Editing a Two-Helix Minibinder Against a Head-Tail Connector Protein

The target here is the head-tail connector protein from Gottschalkiaceae bacterium SANA, possibly one domain of it. Proteins of this family help join the head of a tailed phage to its tail. Everything said below about structure or binding comes from computer prediction, and nothing was measured.

Target sequence: MSTKLIAPAVTLPVELALVKQHLRLDVEDLSEDVLLNQFIRAAEGICEQYQGRVYSKKTYRNFSDHIPSFVKLPFPPLAAVVDVKLKLQDGTELTIPSADYYVDTASFCGRMIMKDPWKYAGFEIEPSGFQITFESGYEKIPESYAQALLLVIGQFYENRENLSPVNLFEIPFGVKALLAADRVVNV

Starting binder: GPDDDDRDEDEEIREMMQQQMFEEMMEQFMEEFAAAENGKDGKKEKAILLFLFIVLVYLYLFQ

The two are predicted to dock like this:
């Protein structure tokens, strides 16, 4: 079983205007927008890496050699299953209708659950031919995650002229505290 | 021991997921770096991107 990123995030996890307000910048001053967008993405990556959760929505594809009864999908939170497909040995492709599976988005790590996995047992699928395309991330991240992002962005912005690993060596204690409750530690 | 097998498996999945998250983040930065190199924005933006790349590698190593 493997999972690949199919489409990266196209939305930001926090509004640029909110970032400017937090930094006490004029919201209508656009001169640093490219820099601020870079800081937002860096902060997102750091917090995602620390916490083990996806913030801005991304699309992944999970690959399996066999049709399972269920799949625990990585990269929480699961937002939606886009499609489930069988790649057959004869080169054709079968889309499993959404009526044939349940999607559990309520659990900490989401699942796709086949209603009757035997329904498709007669098909000869190729290696990695069972494919789940799914979306991970939030419509709106929790406020504590947004605050963690703003703290990291603030540190990047304060040190933008003299960036060095020493200036950023001690990640703010508040970031770890804001993210700890939902951190994926024992999956 | 058998009691540790589930724990080891969960840790392996967590490490794989976090490594993939790191790789995705680094790919995004390399794309942004390439875009900045082709633009007129100059040395300041490229220096910031390079520094952010180094910080992200550093934080990945010291998780």
């Amino acid at each position: 079983m493997s999972t690949k990123l199919i489409a990266p995030a196209v939305t930001l996890p926090v509004e640029l205007a909110l970032v400017k307000q937090h930094l006490r910048l004029d919201v209508e001053d656009l001169s640093e927008d490219v820099l601020l967008n870079q800081f937002i993405r860096a902060a997102e990556g750091i917090c995602e890496q620390y916490q083990g959760r996806v913030y801005s929505k991304k699309t992944y594809r999970n690959f399996s050699d066999h049709i399972p009864s269920f799949v625990k999908l990585p990269f929480p939170p699961l937002a939606a299953v886009v499609d489930v497909k069988l790649k057959l040995q004869d080169g054709t492709e079968l889309t499993i209708p959404s009526a044939d599976y349940y999607v559990d988005t309520a659990s900490f790590c989401g699942r796709m659950i086949m209603k009757d996995p035997w329904k498709y047992a007669g098909f000869e699928i190729e290696p990695s031919g069972f494919q789940i395309t799914f979306e991970s991330g939030y419509e709106k991240i929790p406020e504590s995650y947004a605050q963690a992002l703003l703290l990291v962005i603030g540190q990047f912005y304060e040190n933008r002229e003299n960036l060095s690993p020493v200036n950023l060596f001690e990640i703010p204690f508040g970031v770890k505290a804001l993210l700890a409750a939902d951190r994926v530690v024992n999956v | 021991g058998p009691d540790d097998d589930d724990r080891d498996e969960d840790e392996e999945i967590r490490e794989m997921m976090q490594q993939q998250m790191f790789e995705e983040m680094m790919e995004q930065f390399m794309e942004e770096f390439a875009a900045a190199e082709n633009g007129k924005d100059g040395k300041k933006e490229k220096a910031i991107l390079l520094f952010l790349f180094i910080v992200l590698v550093y934080l990945y190593l010291f998780q």

The binder was a chain of 63 residues folded as two helices joined by a loop. The first helix was rich in acidic residues, with a few greasy ones among them; the second was almost entirely greasy. The prediction did not settle on how this starting design sits against the target, so at the outset no contact could be trusted. Edits were then tried in rounds, each made on the best design so far, called the incumbent. An edit that ranked better became part of the next incumbent; any other was dropped.

The first round tried L52Y, in the middle of the second helix, trading a greasy side chain for an aromatic one with a hydroxyl. If L52Y is engineered into this binder, the target is predicted to find it an unchanged partner. Neither version was placed reliably, so the contacts cannot say why. The incumbent stayed as it was.

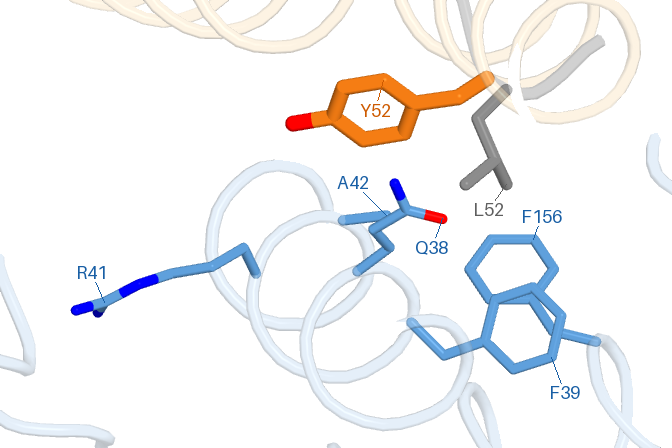
Close-up of L52Y near target residues Q38, F39, R41, A42 and F156, with the old side chain in gray, the new one in orange and the target in blue. Throughout, dashed lines are the polar contacts of just the one model drawn; the discussion ignores those that don't recur across predictions.

The next round joined three edits, M17V/E24M/K44F: a smaller greasy residue at 17 and the loss of a charge at 24, both on the first helix, and the loss of another charge at 44, where the second helix begins. The M17V/E24M/K44F form of the binder was predicted to grip the target less tightly. With no dependable placement before or after, the blame cannot be shared out among the three. The incumbent was kept.

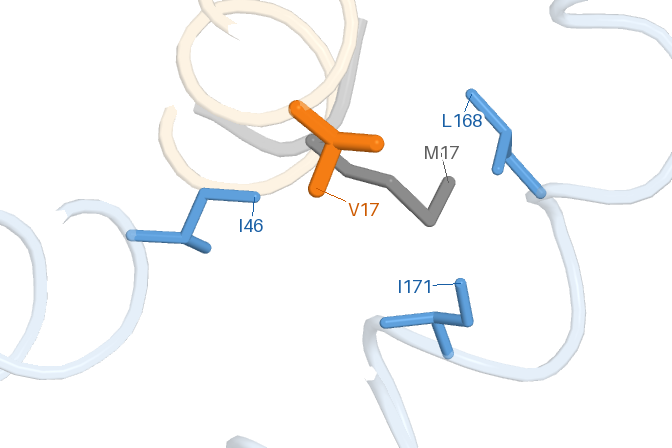
Close-up of M17V, with the old binder laid onto the new pose, near target residues I46, L168 and I171.

R14F replaced a positive charge on the first helix with a greasy aromatic ring. Predicted consequence of R14F: strengthened binding. R14 had no contact that could be trusted, whereas F14 was placed against the target's G52, V184 and V185. A likely reason is that a greasy ring suits the two valines better than a charged side chain does. R14F was carried forward.

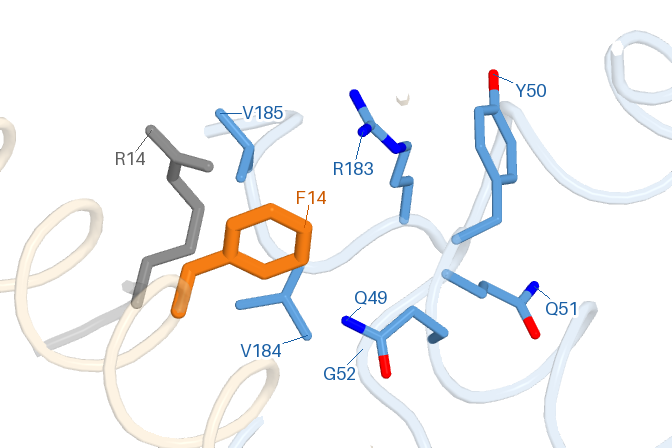
Close-up of R14F near target residues Q49, Y50, Q51, G52, R183, V184 and V185.

M17W returned to position 17, this time with a much bulkier side chain. If M17W is engineered into this binder, the target is predicted to find it a looser partner. In the incumbent, M17 lay against the target's P74, F75 and P76. With W17 the model no longer placed the residue reliably, perhaps because the large ring system does not fit where methionine did. M17 stayed.

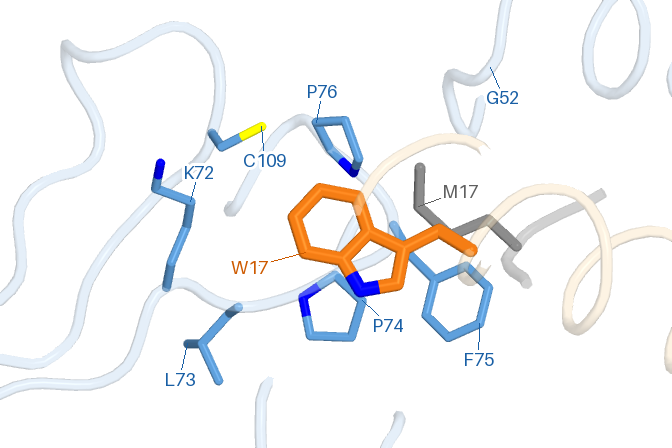
Close-up of M17W near target residues G52, K72, L73, P74, F75, P76 and C109.

F22Y, also on the first helix, added only a hydroxyl to a ring. The F22Y form of the binder was predicted to grip the target just as tightly. F22 had met the target through its backbone, which hydrogen-bonded to Q49; Y22 kept no more than a marginal contact there. A salt bridge between the binder's E24 and the target's K58 also disappeared. The contacts alone would suggest a loss, so they don't account for the even result. F22 was retained.

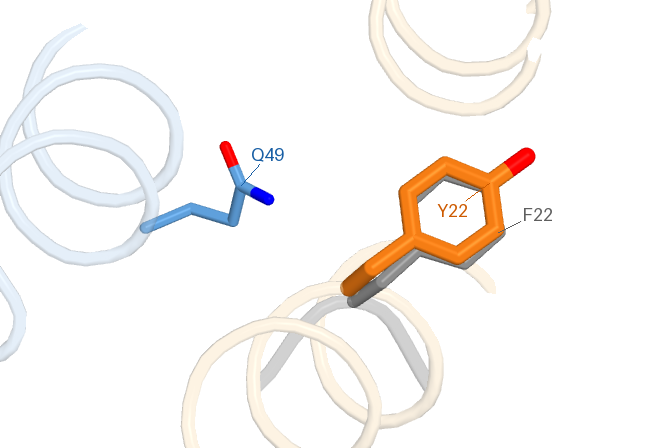
Close-up of F22Y near target residue Q49.

L59N put a polar amide near the end of the greasy second helix. Predicted consequence of L59N: strengthened binding. L59 had rested against the target's I46. N59 instead used its side chain to hydrogen-bond to the backbone of F169 and I171, and touched I171 as well. Nearby, the binder's Y58 gained contact with F169 and E170, and Y60 with Q49. The probable gain is that an amide can hydrogen-bond to exposed backbone, which leucine cannot. L59N joined the incumbent.

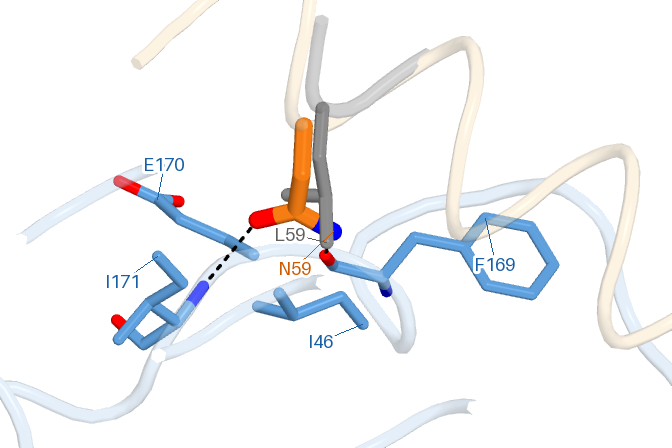
Close-up of L59N near target residues I46, F169, E170 and I171.

Y60F, one position along, removed a hydroxyl. If Y60F is engineered into this binder, the target is predicted to find it an unchanged partner. Both rings lay against the target's Q49, which suggests that the ring matters here more than the hydroxyl. Elsewhere the binder's E11 gained contact with V185, while N59 lost its contact with I171. Y60 was kept.

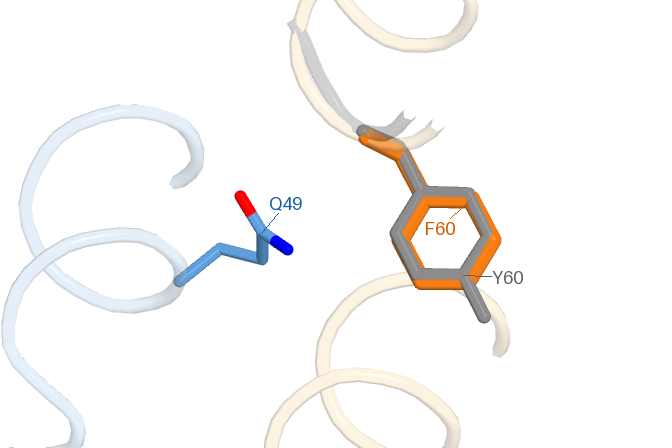
Close-up of Y60F near target residue Q49.

F51W/V55T made two edits one turn apart on the second helix: a larger aromatic at 51, and a threonine of similar size but more polar at 55. The F51W/V55T form of the binder was predicted to grip the target just as tightly. F51 had lain against F156 and L163; W51 held both, added S164 and F169, and hydrogen-bonded to the backbone of S164. T55 kept the valine's contacts with F156 and F169. The added contacts brought no predicted gain, and the contact list doesn't explain why. Neither edit was carried forward.

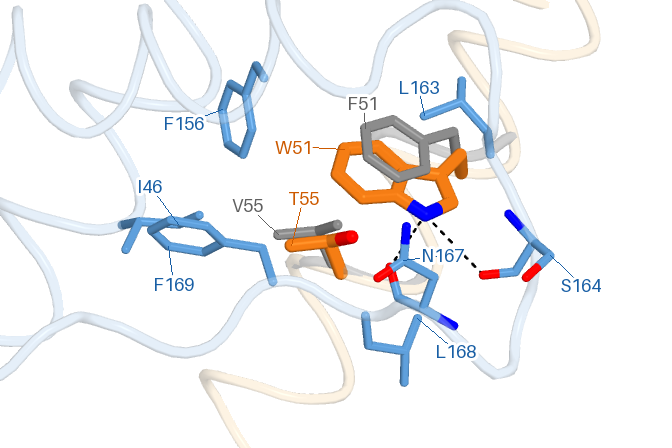
Close-up of F51W/V55T near target residues I46, F156, L163, S164, N167, L168 and F169.

F51W was then tried alone. Predicted consequence of F51W: strengthened binding. W51 touched F39, F156, N159 and L163, where F51 had reached only F156 and L163, though N59 again lost its contact with I171. The larger aromatic surface probably helps by covering more of this mostly greasy patch. Set beside the previous round, this hints that V55T had held the pair back, but rankings this close leave room for doubt. F51W became part of the incumbent.

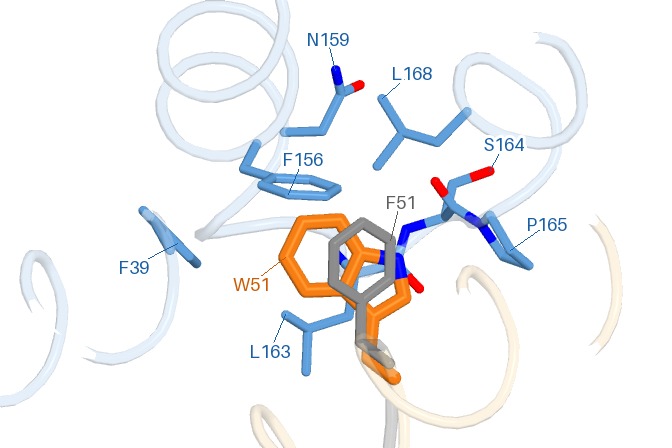
Close-up of F51W near target residues F39, F156, N159, L163, S164, P165 and L168.

F14G/K44A stripped two side chains back, one on each helix. If F14G/K44A is engineered into this binder, the target is predicted to find it a far looser partner. F14 had covered Q51, G52, R183, V184 and V185; K44 had no steady contact with the target. Afterwards neither position was placed reliably. Losing the ring at 14 is the natural suspect, since glycine has no side chain to replace it, but the two edits were never separated. Both were dropped.

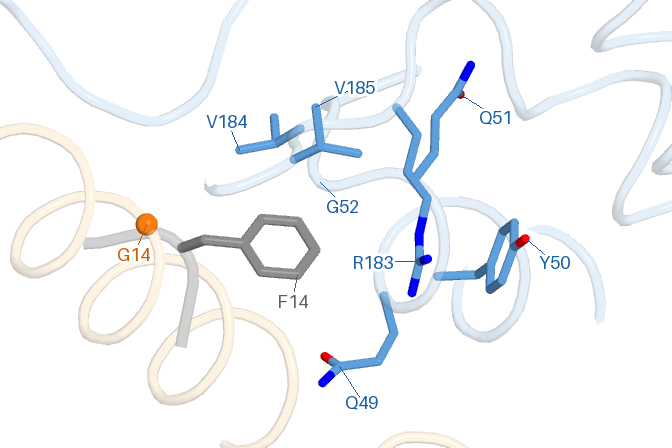
Close-up of F14G near target residues Q49, Y50, Q51, G52, R183, V184 and V185.

M21H swapped a greasy side chain on the first helix for a polar ring. The M21H form of the binder was predicted to grip the target less tightly. M21 had rested on E48, G52 and F75. H21 touched G45, E48 and Q49 and hydrogen-bonded to E48 and Q49, but lost F75. I13 picked up K72 and P74, the backbone of Q18 hydrogen-bonded to Q49, and F14 let go of Q51 and R183. More hydrogen bonds did not mean a better rank; giving up greasy contact with F75 may have cost more. M21 stayed.

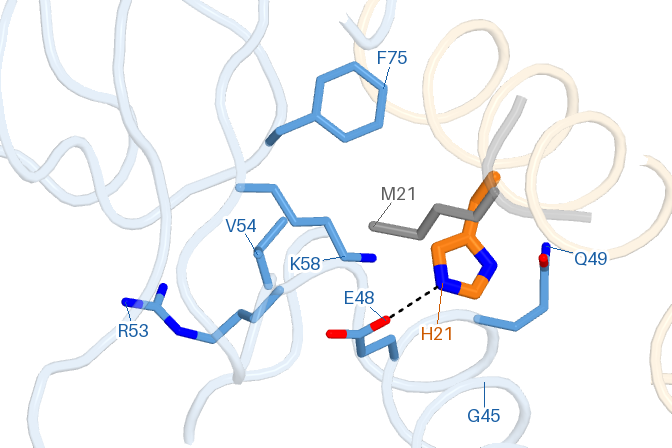
Close-up of M21H near target residues G45, E48, Q49, R53, V54, K58 and F75.

Q18R/L56Y placed a positive charge on the first helix and an aromatic ring on the second. Predicted consequence of Q18R/L56Y: strengthened binding. Q18 had touched Q49 and hydrogen-bonded to its backbone through the side chain; R18 had only a marginal contact with it. L56 had met I46 alone, while Y56 spread over G45, I46 and Q49. I13 and M16 gained P74, and M25 gained A42. F14 lost Q51 and R183, and Q20 lost a hydrogen bond to the backbone of T3. The wider reach of tyrosine is the likelier source of the gain, but the pair was not split. Both edits went forward. F14 had lost the same two contacts in the previous round, so that loss alone is a poor guide to rank.

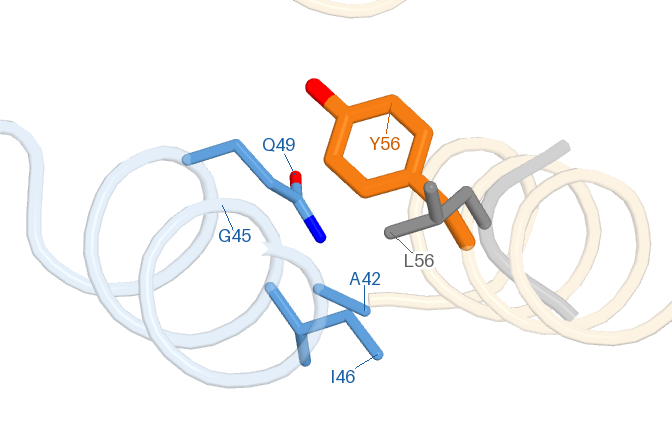
Close-up of L56Y near target residues A42, G45, I46 and Q49.

I13E/Q28W/V55T brought an acid to the start of the first helix, a large aromatic further along it, and the threonine at 55 once more. If I13E/Q28W/V55T is engineered into this binder, the target is predicted to find it a tighter partner. I13 had touched P74; E13 formed a salt bridge with K72. Q28 had only grazed R41; W28 lay against Q38 and R41. T55 kept the contacts of V55 with F156 and F169. E32 gained a hydrogen bond to Q38, and K44 a salt bridge with E161. M25 moved from A42 to G45, M16 lost P74, and W51 lost a hydrogen bond to the backbone of N167. Opposite charges at 13 and broader contact at 28 plausibly helped, but no edit can be credited by itself. All three were carried forward.

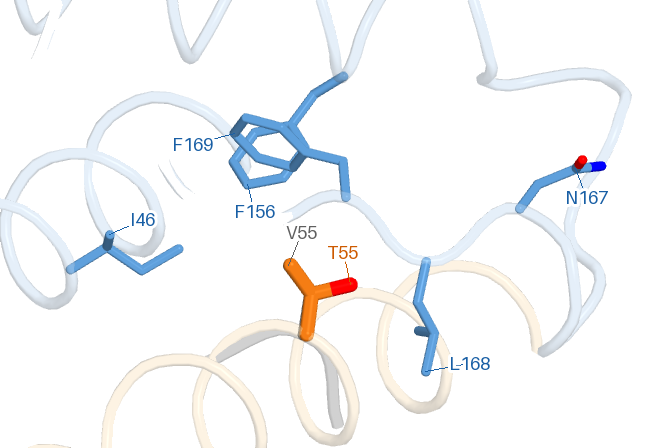
Close-up of V55T near target residues I46, F156, N167, L168 and F169.

E45M replaced an acid near the start of the second helix with a greasy side chain of similar length. The E45M form of the binder was predicted to grip the target just as tightly. E45 had both touched and hydrogen-bonded to Q38; M45 kept the touch and lost the bond. The surviving contact may be enough to hold the rank level. E45 was kept.

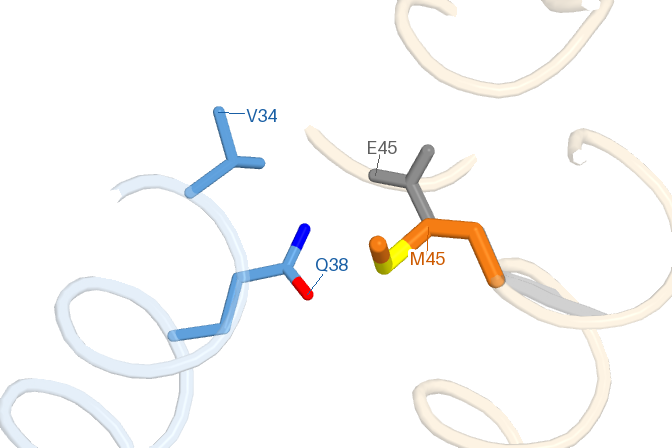
Close-up of E45M near target residues V34 and Q38.

Q63N shortened the amide at the very end of the chain. Predicted consequence of Q63N: preserved binding. Q63 had touched E170 and hydrogen-bonded to both E170 and K176. N63 still touched E170 and still bonded to K176, as might be expected when the same chemical group is kept. Q63 remained.

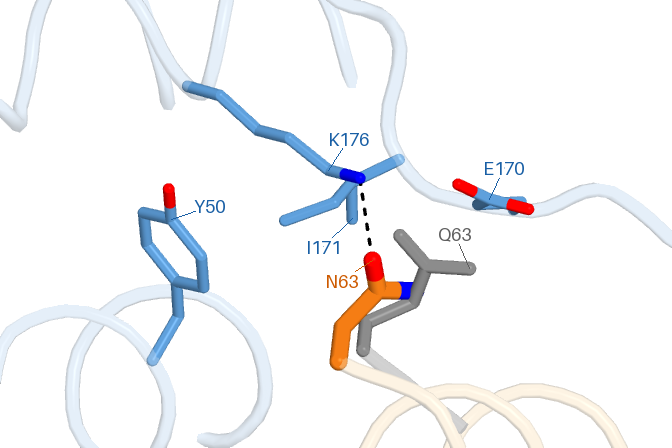
Close-up of Q63N near target residues Y50, E170, I171 and K176.

F62N exchanged a greasy ring for a small polar side chain beside it. If F62N is engineered into this binder, the target is predicted to find it an unchanged partner. Neither F62 nor N62 held a steady contact with the target, which fits the level result. Around it, Y58 gained L168 and F169, while the K44 salt bridge with E161 and the Q63 hydrogen bond to K176 were lost. F62 stayed.

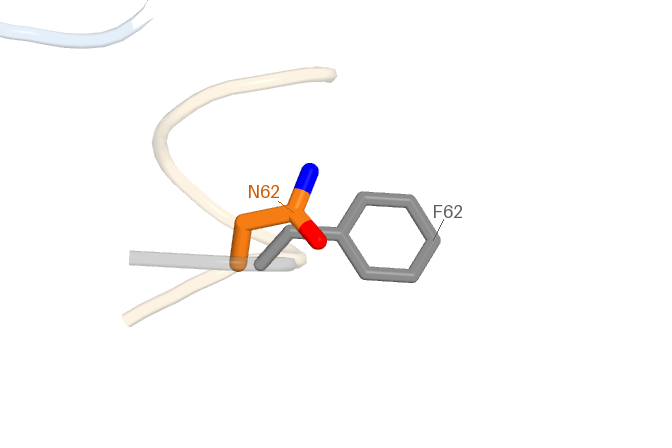
Close-up of F62N, where no target residue is close enough to be drawn.

Q20N/M21K/Y60F combined a shorter amide, a new positive charge and the loss of a hydroxyl. The Q20N/M21K/Y60F form of the binder was predicted to grip the target less tightly. N20 kept F75 and hydrogen-bonded to the backbone of T3. K21 formed a salt bridge with E48 but lost F75 and came close to the target's K58, a like charge. F60 kept Q49. M17 lost G52, R18 lost a hydrogen bond to Q49, and E24 lost its salt bridge with K58. The charge at 21 is a reasonable suspect, as like charges repel, but the trio was not separated. The incumbent stood.

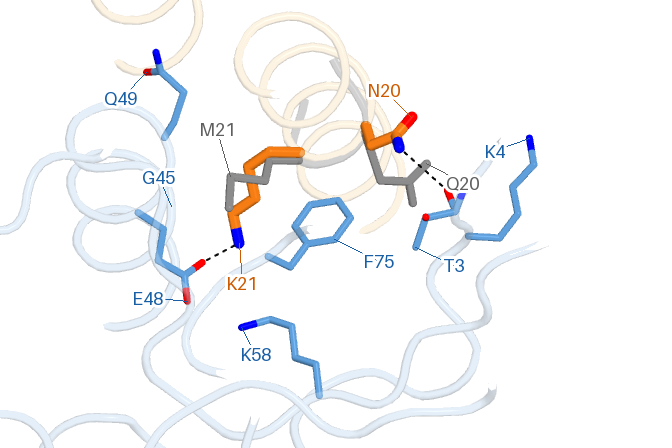
Close-up of Q20N/M21K near target residues T3, K4, G45, E48, Q49, K58 and F75.

I54V trimmed a greasy side chain on the second helix. Predicted consequence of I54V: preserved binding. I54 and V54 both rested against L168, so the smaller side chain seems to do the same job. I54 was kept.

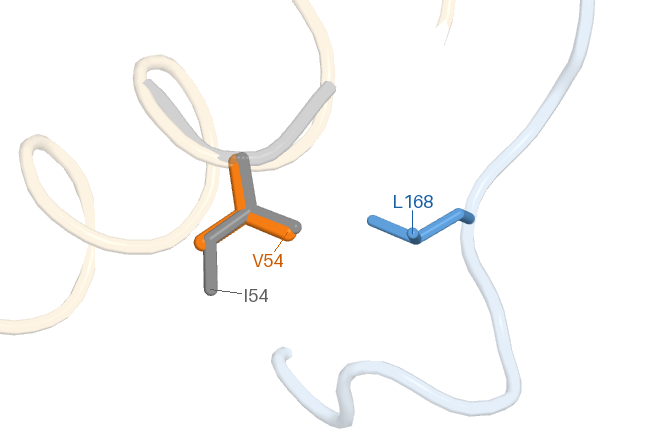
Close-up of I54V near target residue L168.

The overall best was therefore the design that emerged from the I13E/Q28W/V55T round. It differs from the start by I13E, R14F, Q18R, Q28W, F51W, V55T, L56Y and L59N, and it is predicted to bind far better than the starting design. Unlike the start, it has a well-defined modelled interface.

Final binder: GPDDDDRDEDEEEFEMMRQQMFEEMMEWFMEEFAAAENGKDGKKEKAILLWLFITYVYNYLFQ

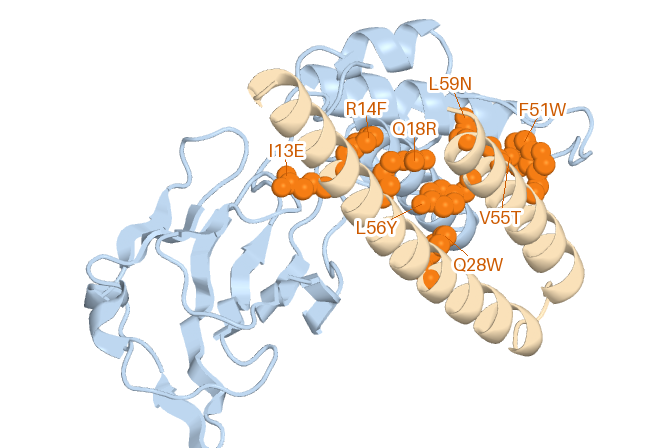
The whole final complex, with the target in pale blue, the binder in pale orange, and the side chains that differ from the start as orange spheres.

What does this target want from a binder? The predictions favor a first helix with a greasy ring at 14, against G52, V184 and V185, and methionines at 17 and 21, next to F75. Tryptophan at 17 ranked worse, as did histidine at 21; lysine at 21 also fared worse, though in company. Acids suit the positions that face lysines: D10 and E13 pair with K72, and E24 with K58. A broad aromatic at 28 covers Q38 and R41, though its benefit, like that of E13, was seen only in combination.

On the second helix, the predictions favor tryptophan at 51, over F156, N159 and L163, and asparagine at 59, bonded to the backbone of F169 and I171. Tyrosine at 56, beside G45, I46 and Q49, looks helpful but arrived with Q18R. Threonine at 55 is acceptable in the final design, with its own effect unsettled. Positions 45, 54, 60, 62 and 63 tolerated the single edits tried there, so they seem poor places to look for large gains.

The things to avoid are a bulky ring at 17, polar or positively charged replacements at 21, and, with less certainty, removing the ring at 14. It is also unwise to count contacts and expect rank to follow: M21H gained hydrogen bonds and was still predicted to bind less well.